The starting design is an antibody Fv modelled against a cupin domain-containing protein from Propionibacteriales, where it sits on a cluster of surface loops. The structures and effects described here come from a prediction model, and real binding may differ.

Target: MINPHLRTGVRNDRAPAVVTADQLTVETRQSAGATRIAAIHRGMGADRIWLGKVLNDPAYRSVPHHHAGAETGGYVLEGKARIYFGEGYREYYDLDEGDFVQVPPWLPHIECNRSKDARLVWLTARTPDNLVVNLPDVDLPPSEFAS

Starting design: VH: EVQLVESGGGLIQPGGSLRLSCAASGLTVSNDLMSWVRQAPGKGLEWVSVIFSTGLTYYADSVKGRFTISRDNSKNTLYLQMNSLRAEDTAVYYCARHSSFDFSWGQGTLVTVSS VL: DIQMTQSPSSLSASVGDRVTITCQASQDIYSALNWYQQKPGKAPKLLIYDASSLHTGVPSRFSGSGSGTDFTFTISSLQPEDIATYYCQQTLEALATFGQGTRLEIK

Residues are numbered sequentially along each chain. Heavy-chain L33 and H98 rest against target W106, while CDR-H2 covers target H66, Y89, P108 and L135. CDR-H3 reaches target G69, P128 and L131, and heavy-chain framework residue R71 forms a salt bridge with target E87. The light chain meets target R29, R42 and V133.

What happens with heavy-chain L33H+F101E? L33 lies against target W106, and F101, in CDR-H3, against target G69, P128 and L131.

Prediction: The pair is strongly disfavored by the calculation, which finds no reliable pose. Putting polar or charged groups on these largely nonpolar surfaces is probably costly, though either edit could be responsible.

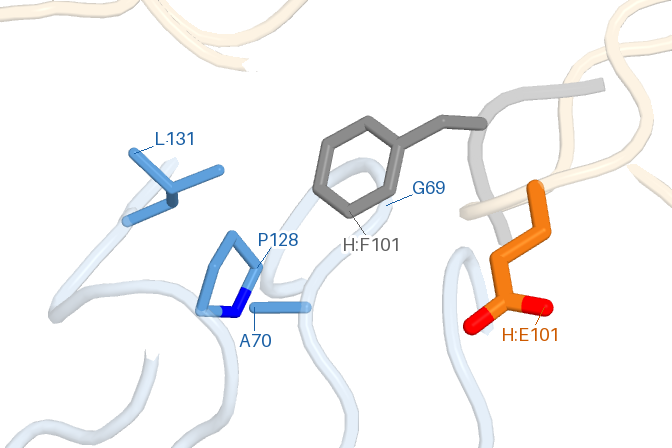
Heavy-chain F101E near target G69, P128 and L131, with the old side chain gray, the new one orange and target residues blue. Throughout, dashed lines are the polar contacts of just the one model drawn; the text goes by what most predictions agree on, which may be fewer bonds.

How does heavy-chain S100I + light-chain S31D fare? S100 hydrogen-bonds to the backbone of target G69 and, through its own backbone, to target W106. S31, in CDR-L1, hydrogen-bonds to target R42.

Prediction: It underperforms badly in silico, with no dependable placement. Isoleucine lacks serine's hydroxyl and may crowd the target loop, but its effect cannot be separated from the aspartate's.

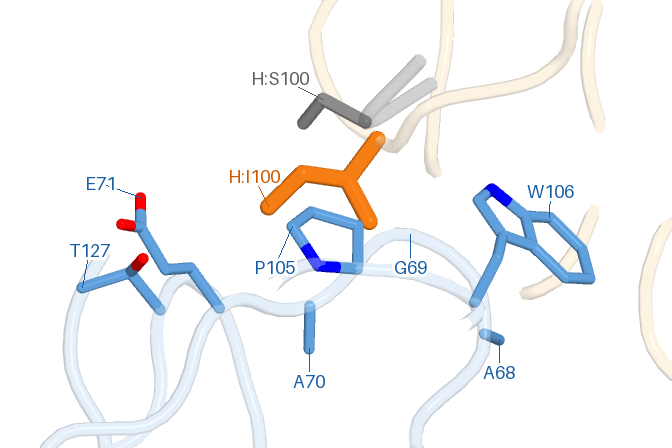
Heavy-chain S100I, laid onto the earlier design's pose, near target G69 and W106.

What about heavy-chain F52Y+L56F, both in CDR-H2? F52 sits against target H66, P108 and L135, and L56 also touches L135.

Prediction: The calculation favors this pair, which becomes the working design. Y52 keeps the ring's contacts and adds a hydrogen bond to target H66, while F56 reaches target Y89 and V138. Adding a polar bond without sacrificing packing is a plausible explanation, although both edits may contribute.

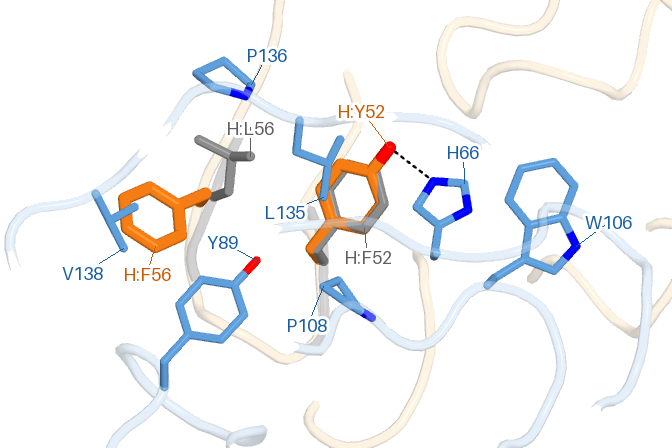
Heavy-chain F52Y+L56F among target H66, Y89, P108, L135 and V138.

Where does heavy-chain L33N+T54S lead? L33, in CDR-H1, contacts target W106. T54 rests on target Y89 and P108 and shares a backbone hydrogen bond with target G88.

Prediction: The variant falls far below the working design in silico. S54 keeps those contacts, and N33 bonds to the backbone of target W106 as heavy-chain F103 moves against that residue. However, heavy-chain Y52 and S100 lose their bonds to target H66 and G69, and light-chain D50 loses its salt bridge to target R42. Removing leucine's nonpolar surface may unsettle the wider fit.

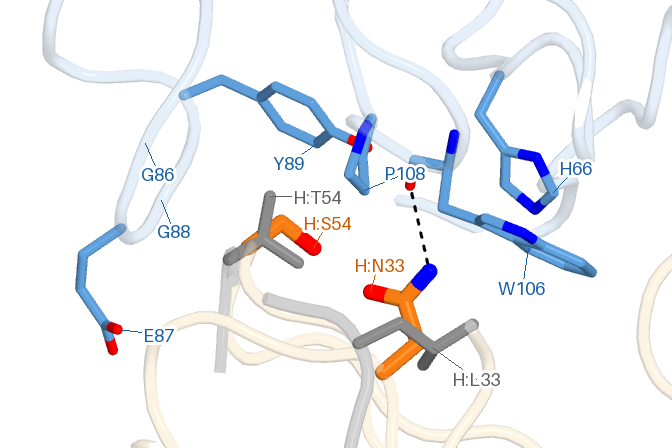
Heavy-chain L33N+T54S near target G88, Y89, W106 and P108.

What does light-chain Y30N+D50Y do? Y30, in CDR-L1, now only grazes target R29. D50, in CDR-L2, pairs with target R42 and touches target P128.

Prediction: This combination outperforms in silico and is carried forward. N30 hydrogen-bonds to target D129 and contacts target L131, while Y50 lies on P128 and also bonds to D129. Replacing an acid near D129 with a hydrogen-bond donor, and adding another nearby, may more than repay the lost salt bridge.

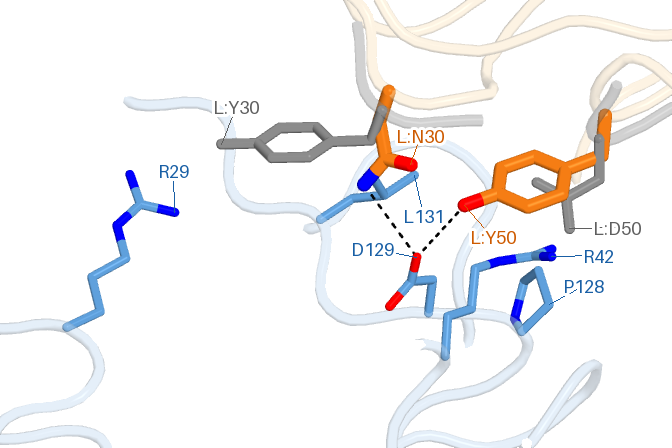
Light-chain Y30N+D50Y with target R29, R42, P128, D129 and L131.

How does the interface respond to heavy-chain S53W+Y58W? In CDR-H2, S53 lightly brushes target G86, E87, L107 and P108, and Y58 rests on target P136.

Prediction: The calculation disfavors it by a wide margin. W53 contacts target L107, but W58 finds no lasting partner. Heavy-chain Y52 and F56 lose contact with target L135 and V138, and heavy-chain R71 loses its salt bridge. The extra bulk may push the loop out of place.

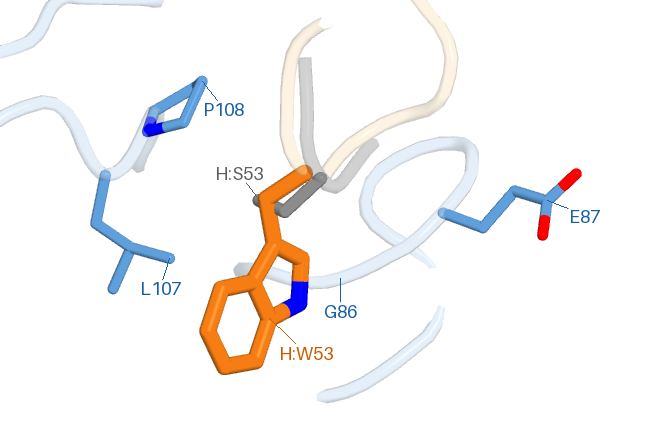
Heavy-chain S53W beside target G86, E87, L107 and P108.

And heavy-chain S53Y+T54Q? S53 skims the target near L107, while T54 fits against target G86, Y89 and P108 and bonds to the G88 backbone.

Prediction: This step also underperforms heavily in silico. Y53 reaches target L107, and Q54 bonds to the backbone of target P108 instead of G88. The same L135, V138 and salt-bridge contacts disappear as in the previous step, suggesting that a large ring at heavy-chain 53 is a shared problem.

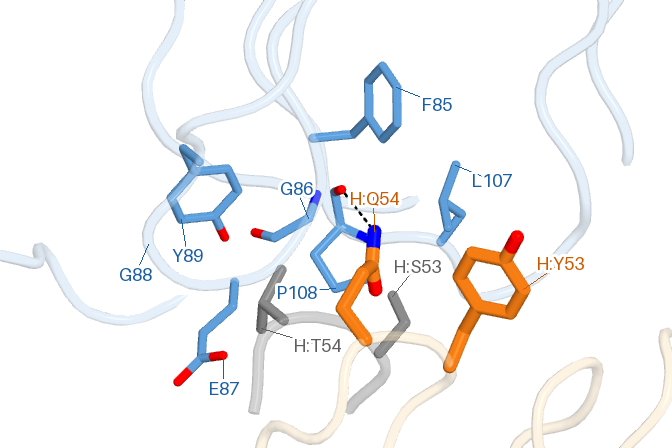
Heavy-chain S53Y+T54Q near target G86, G88, Y89, L107 and P108.

What comes of heavy-chain L33F + light-chain N30I? L33 touches target W106, and N30 combines a hydrogen bond to target D129 with packing against L131.

Prediction: The working design stays, as this variant is disfavored by the calculation. F33 still meets W106 and I30 still meets L131, but the bond from position 30 to D129 is gone, and heavy-chain Y58 leaves target P136. The missing polar partner is a possible cause, as is the bulkier ring.

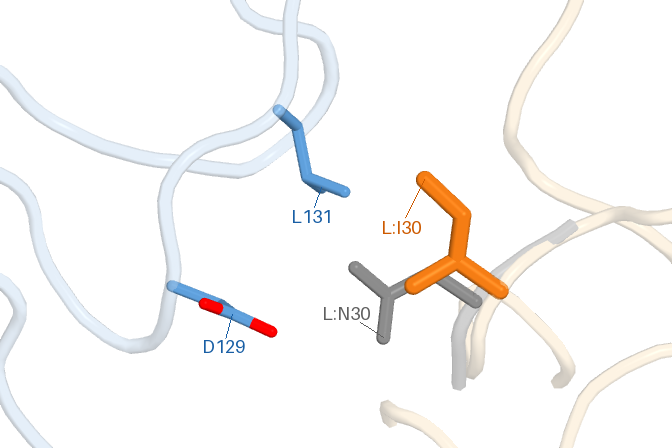
Light-chain N30I beside target D129 and L131.

What is the effect of heavy-chain F56L+Y58M, which restores the original leucine? F56 lies against target Y89 and V138, and Y58 against target P136.

Prediction: The pair outperforms in silico and joins the working design. L56 only grazes target L135 and P136, and M58 only brushes L135, so the contacts do not explain the gain. Aromatic rings appear dispensable at this edge.

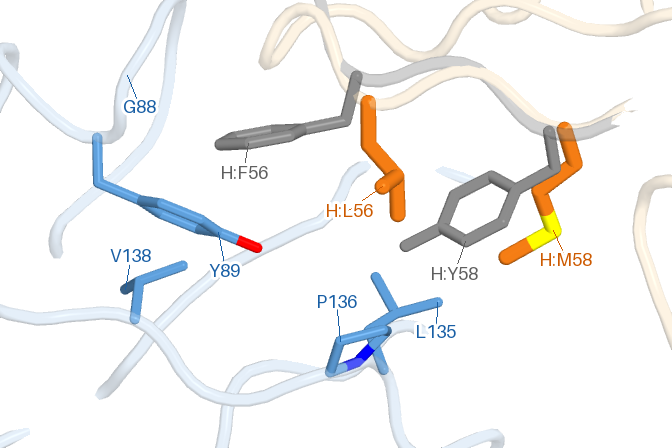
Heavy-chain F56L+Y58M near target Y89, L135, P136 and V138.

How does heavy-chain T54R + light-chain E93S turn out? T54 nestles against target G86, G88, Y89 and P108, while E93, in CDR-L3, makes only glancing contact with target W106.

Prediction: It is heavily disfavored by the calculation. The pose shifts, with R54 bonding to target Y93 and light-chain S93 still just brushing W106. New contacts form with target R42, T127 and P128, but heavy-chain Y52 loses target H66 and L135. Arginine may be too long for the space threonine fills.

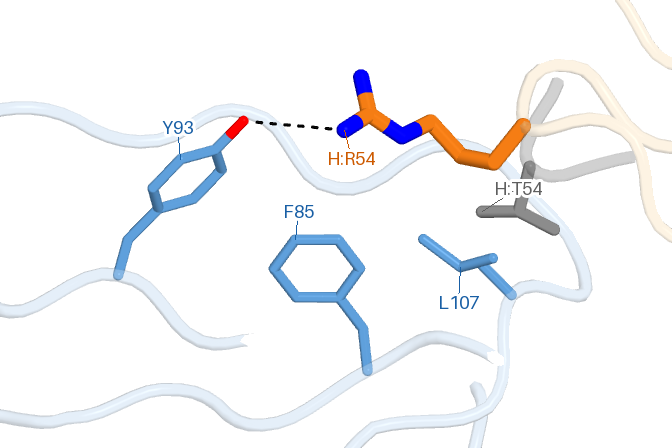
Heavy-chain T54R near target F85, Y93 and L107, with the old binder laid onto the new pose.

What follows from heavy-chain S53Y+M58L? Both old residues touch lightly, S53 around target G86, E87, L107 and P108, and M58 at target L135.

Prediction: In silico, the result trails the working design by a long way. Y53 contacts target G86 and L107, L58 has no stable contact, and light-chain L92 gains target L131. The salt bridge from heavy-chain R71 to target E87 breaks, as it has with each aromatic at position 53, which again points to crowding.

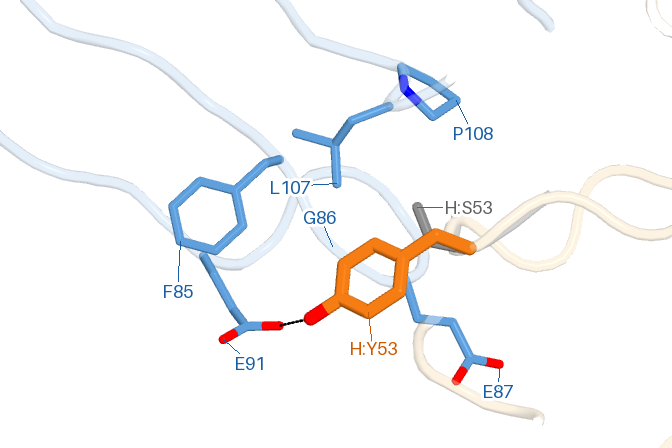
Heavy-chain S53Y near target G86, E87, L107 and P108.

What about heavy-chain Y52R + light-chain Y50M? Y52 bonds to target H66 and fits against H66, P108 and L135. Y50 rests on target P128.

Prediction: The calculation strongly disfavors the variant and cannot place it with confidence. Both rings give way to flexible chains, and the new charge may sit poorly on a largely nonpolar patch.

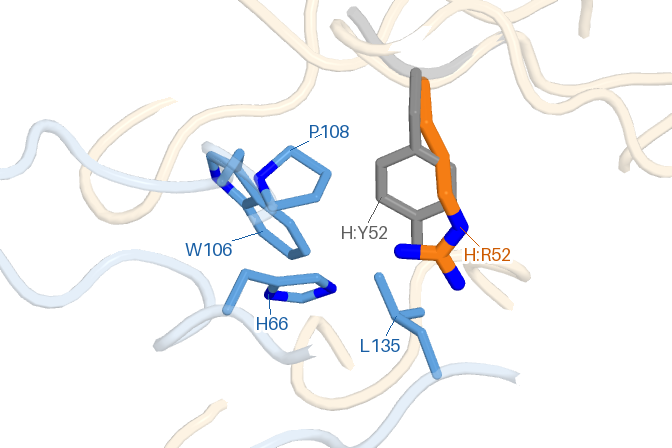
Heavy-chain Y52R, laid onto the earlier design's pose, near target H66, P108 and L135.

How does heavy-chain Y52D+S53G compare? Y52 spans target H66, P108 and L135, and neighboring S53 skims target G86, E87, L107 and P108.

Prediction: It underperforms severely in silico, and no trustworthy pose emerges. Aspartate cannot replace the ring's broad surface, and glycine may loosen the loop. Both charged replacements at position 52 fare poorly, though neither is tested alone.

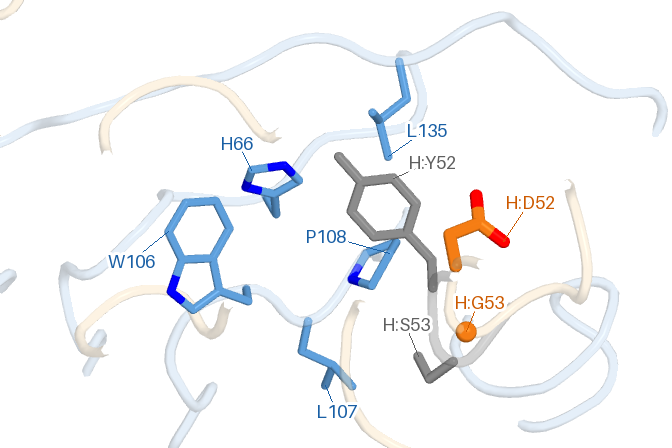
Heavy-chain Y52D+S53G, laid onto the earlier design's pose, near target H66, L107, P108 and L135.

What happens with light-chain Y50T+A94S? Y50 lies on target P128, and A94, in CDR-L3, sits against target W106.

Prediction: The pair is disfavored by the calculation. T50 still contacts P128 and bonds through its backbone to target R42, while S94 only skims target H66, W106 and V133. Light-chain S31 gains a bond to target D129, but light-chain N30 loses target L131. The new polar contacts may not make up for looser packing.

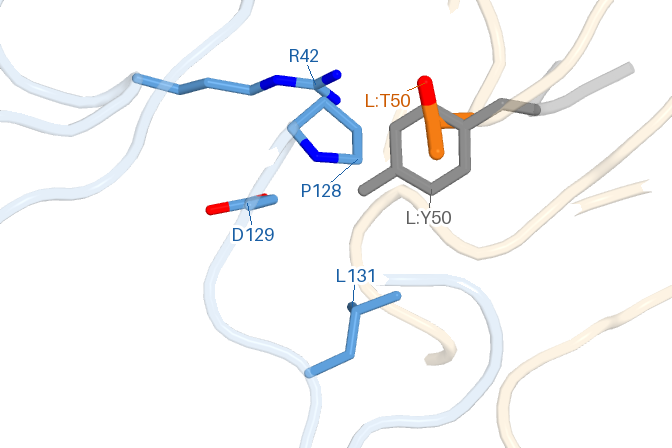
Light-chain Y50T near target R42, P128, D129 and L131.

The best design overall carries heavy-chain F52Y+Y58M and light-chain Y30N+D50Y. It far outperforms the start in silico, and its interface is predicted with confidence.

Final design: VH: EVQLVESGGGLIQPGGSLRLSCAASGLTVSNDLMSWVRQAPGKGLEWVSVIYSTGLTMYADSVKGRFTISRDNSKNTLYLQMNSLRAEDTAVYYCARHSSFDFSWGQGTLVTVSS VL: DIQMTQSPSSLSASVGDRVTITCQASQDINSALNWYQQKPGKAPKLLIYYASSLHTGVPSRFSGSGSGTDFTFTISSLQPEDIATYYCQQTLEALATFGQGTRLEIK

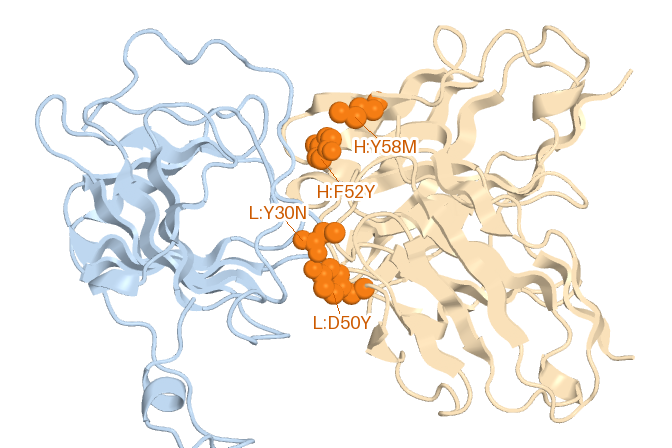
The whole final complex, with the target pale blue, the binder pale orange and side chains that differ from the start as orange spheres.

Because every step changes residues in pairs, preferences at single positions remain inferences. The predictions favor surrounding target W106 with heavy-chain L33 and H98 and light-chain A94, and placing tyrosine at heavy-chain 52 to cover target P108 and L135 while bonding to H66. They favor keeping heavy-chain S100 and T54 for bonds to the target backbone at G69 and G88, and heavy-chain R71 opposite target E87. Around target P128 to V133, they favor the nonpolar surfaces of heavy-chain F101 and light-chain Y50 and L92, with a compact donor such as light-chain N30 facing D129.

The changes to avoid, by these predictions, are large rings at heavy-chain 53, long side chains at heavy-chain 54, polar residues at heavy-chain 33 and charges at heavy-chain 52 or 101. Heavy-chain 56 and 58 can do without rings, and the salt bridge to target R42 appears expendable.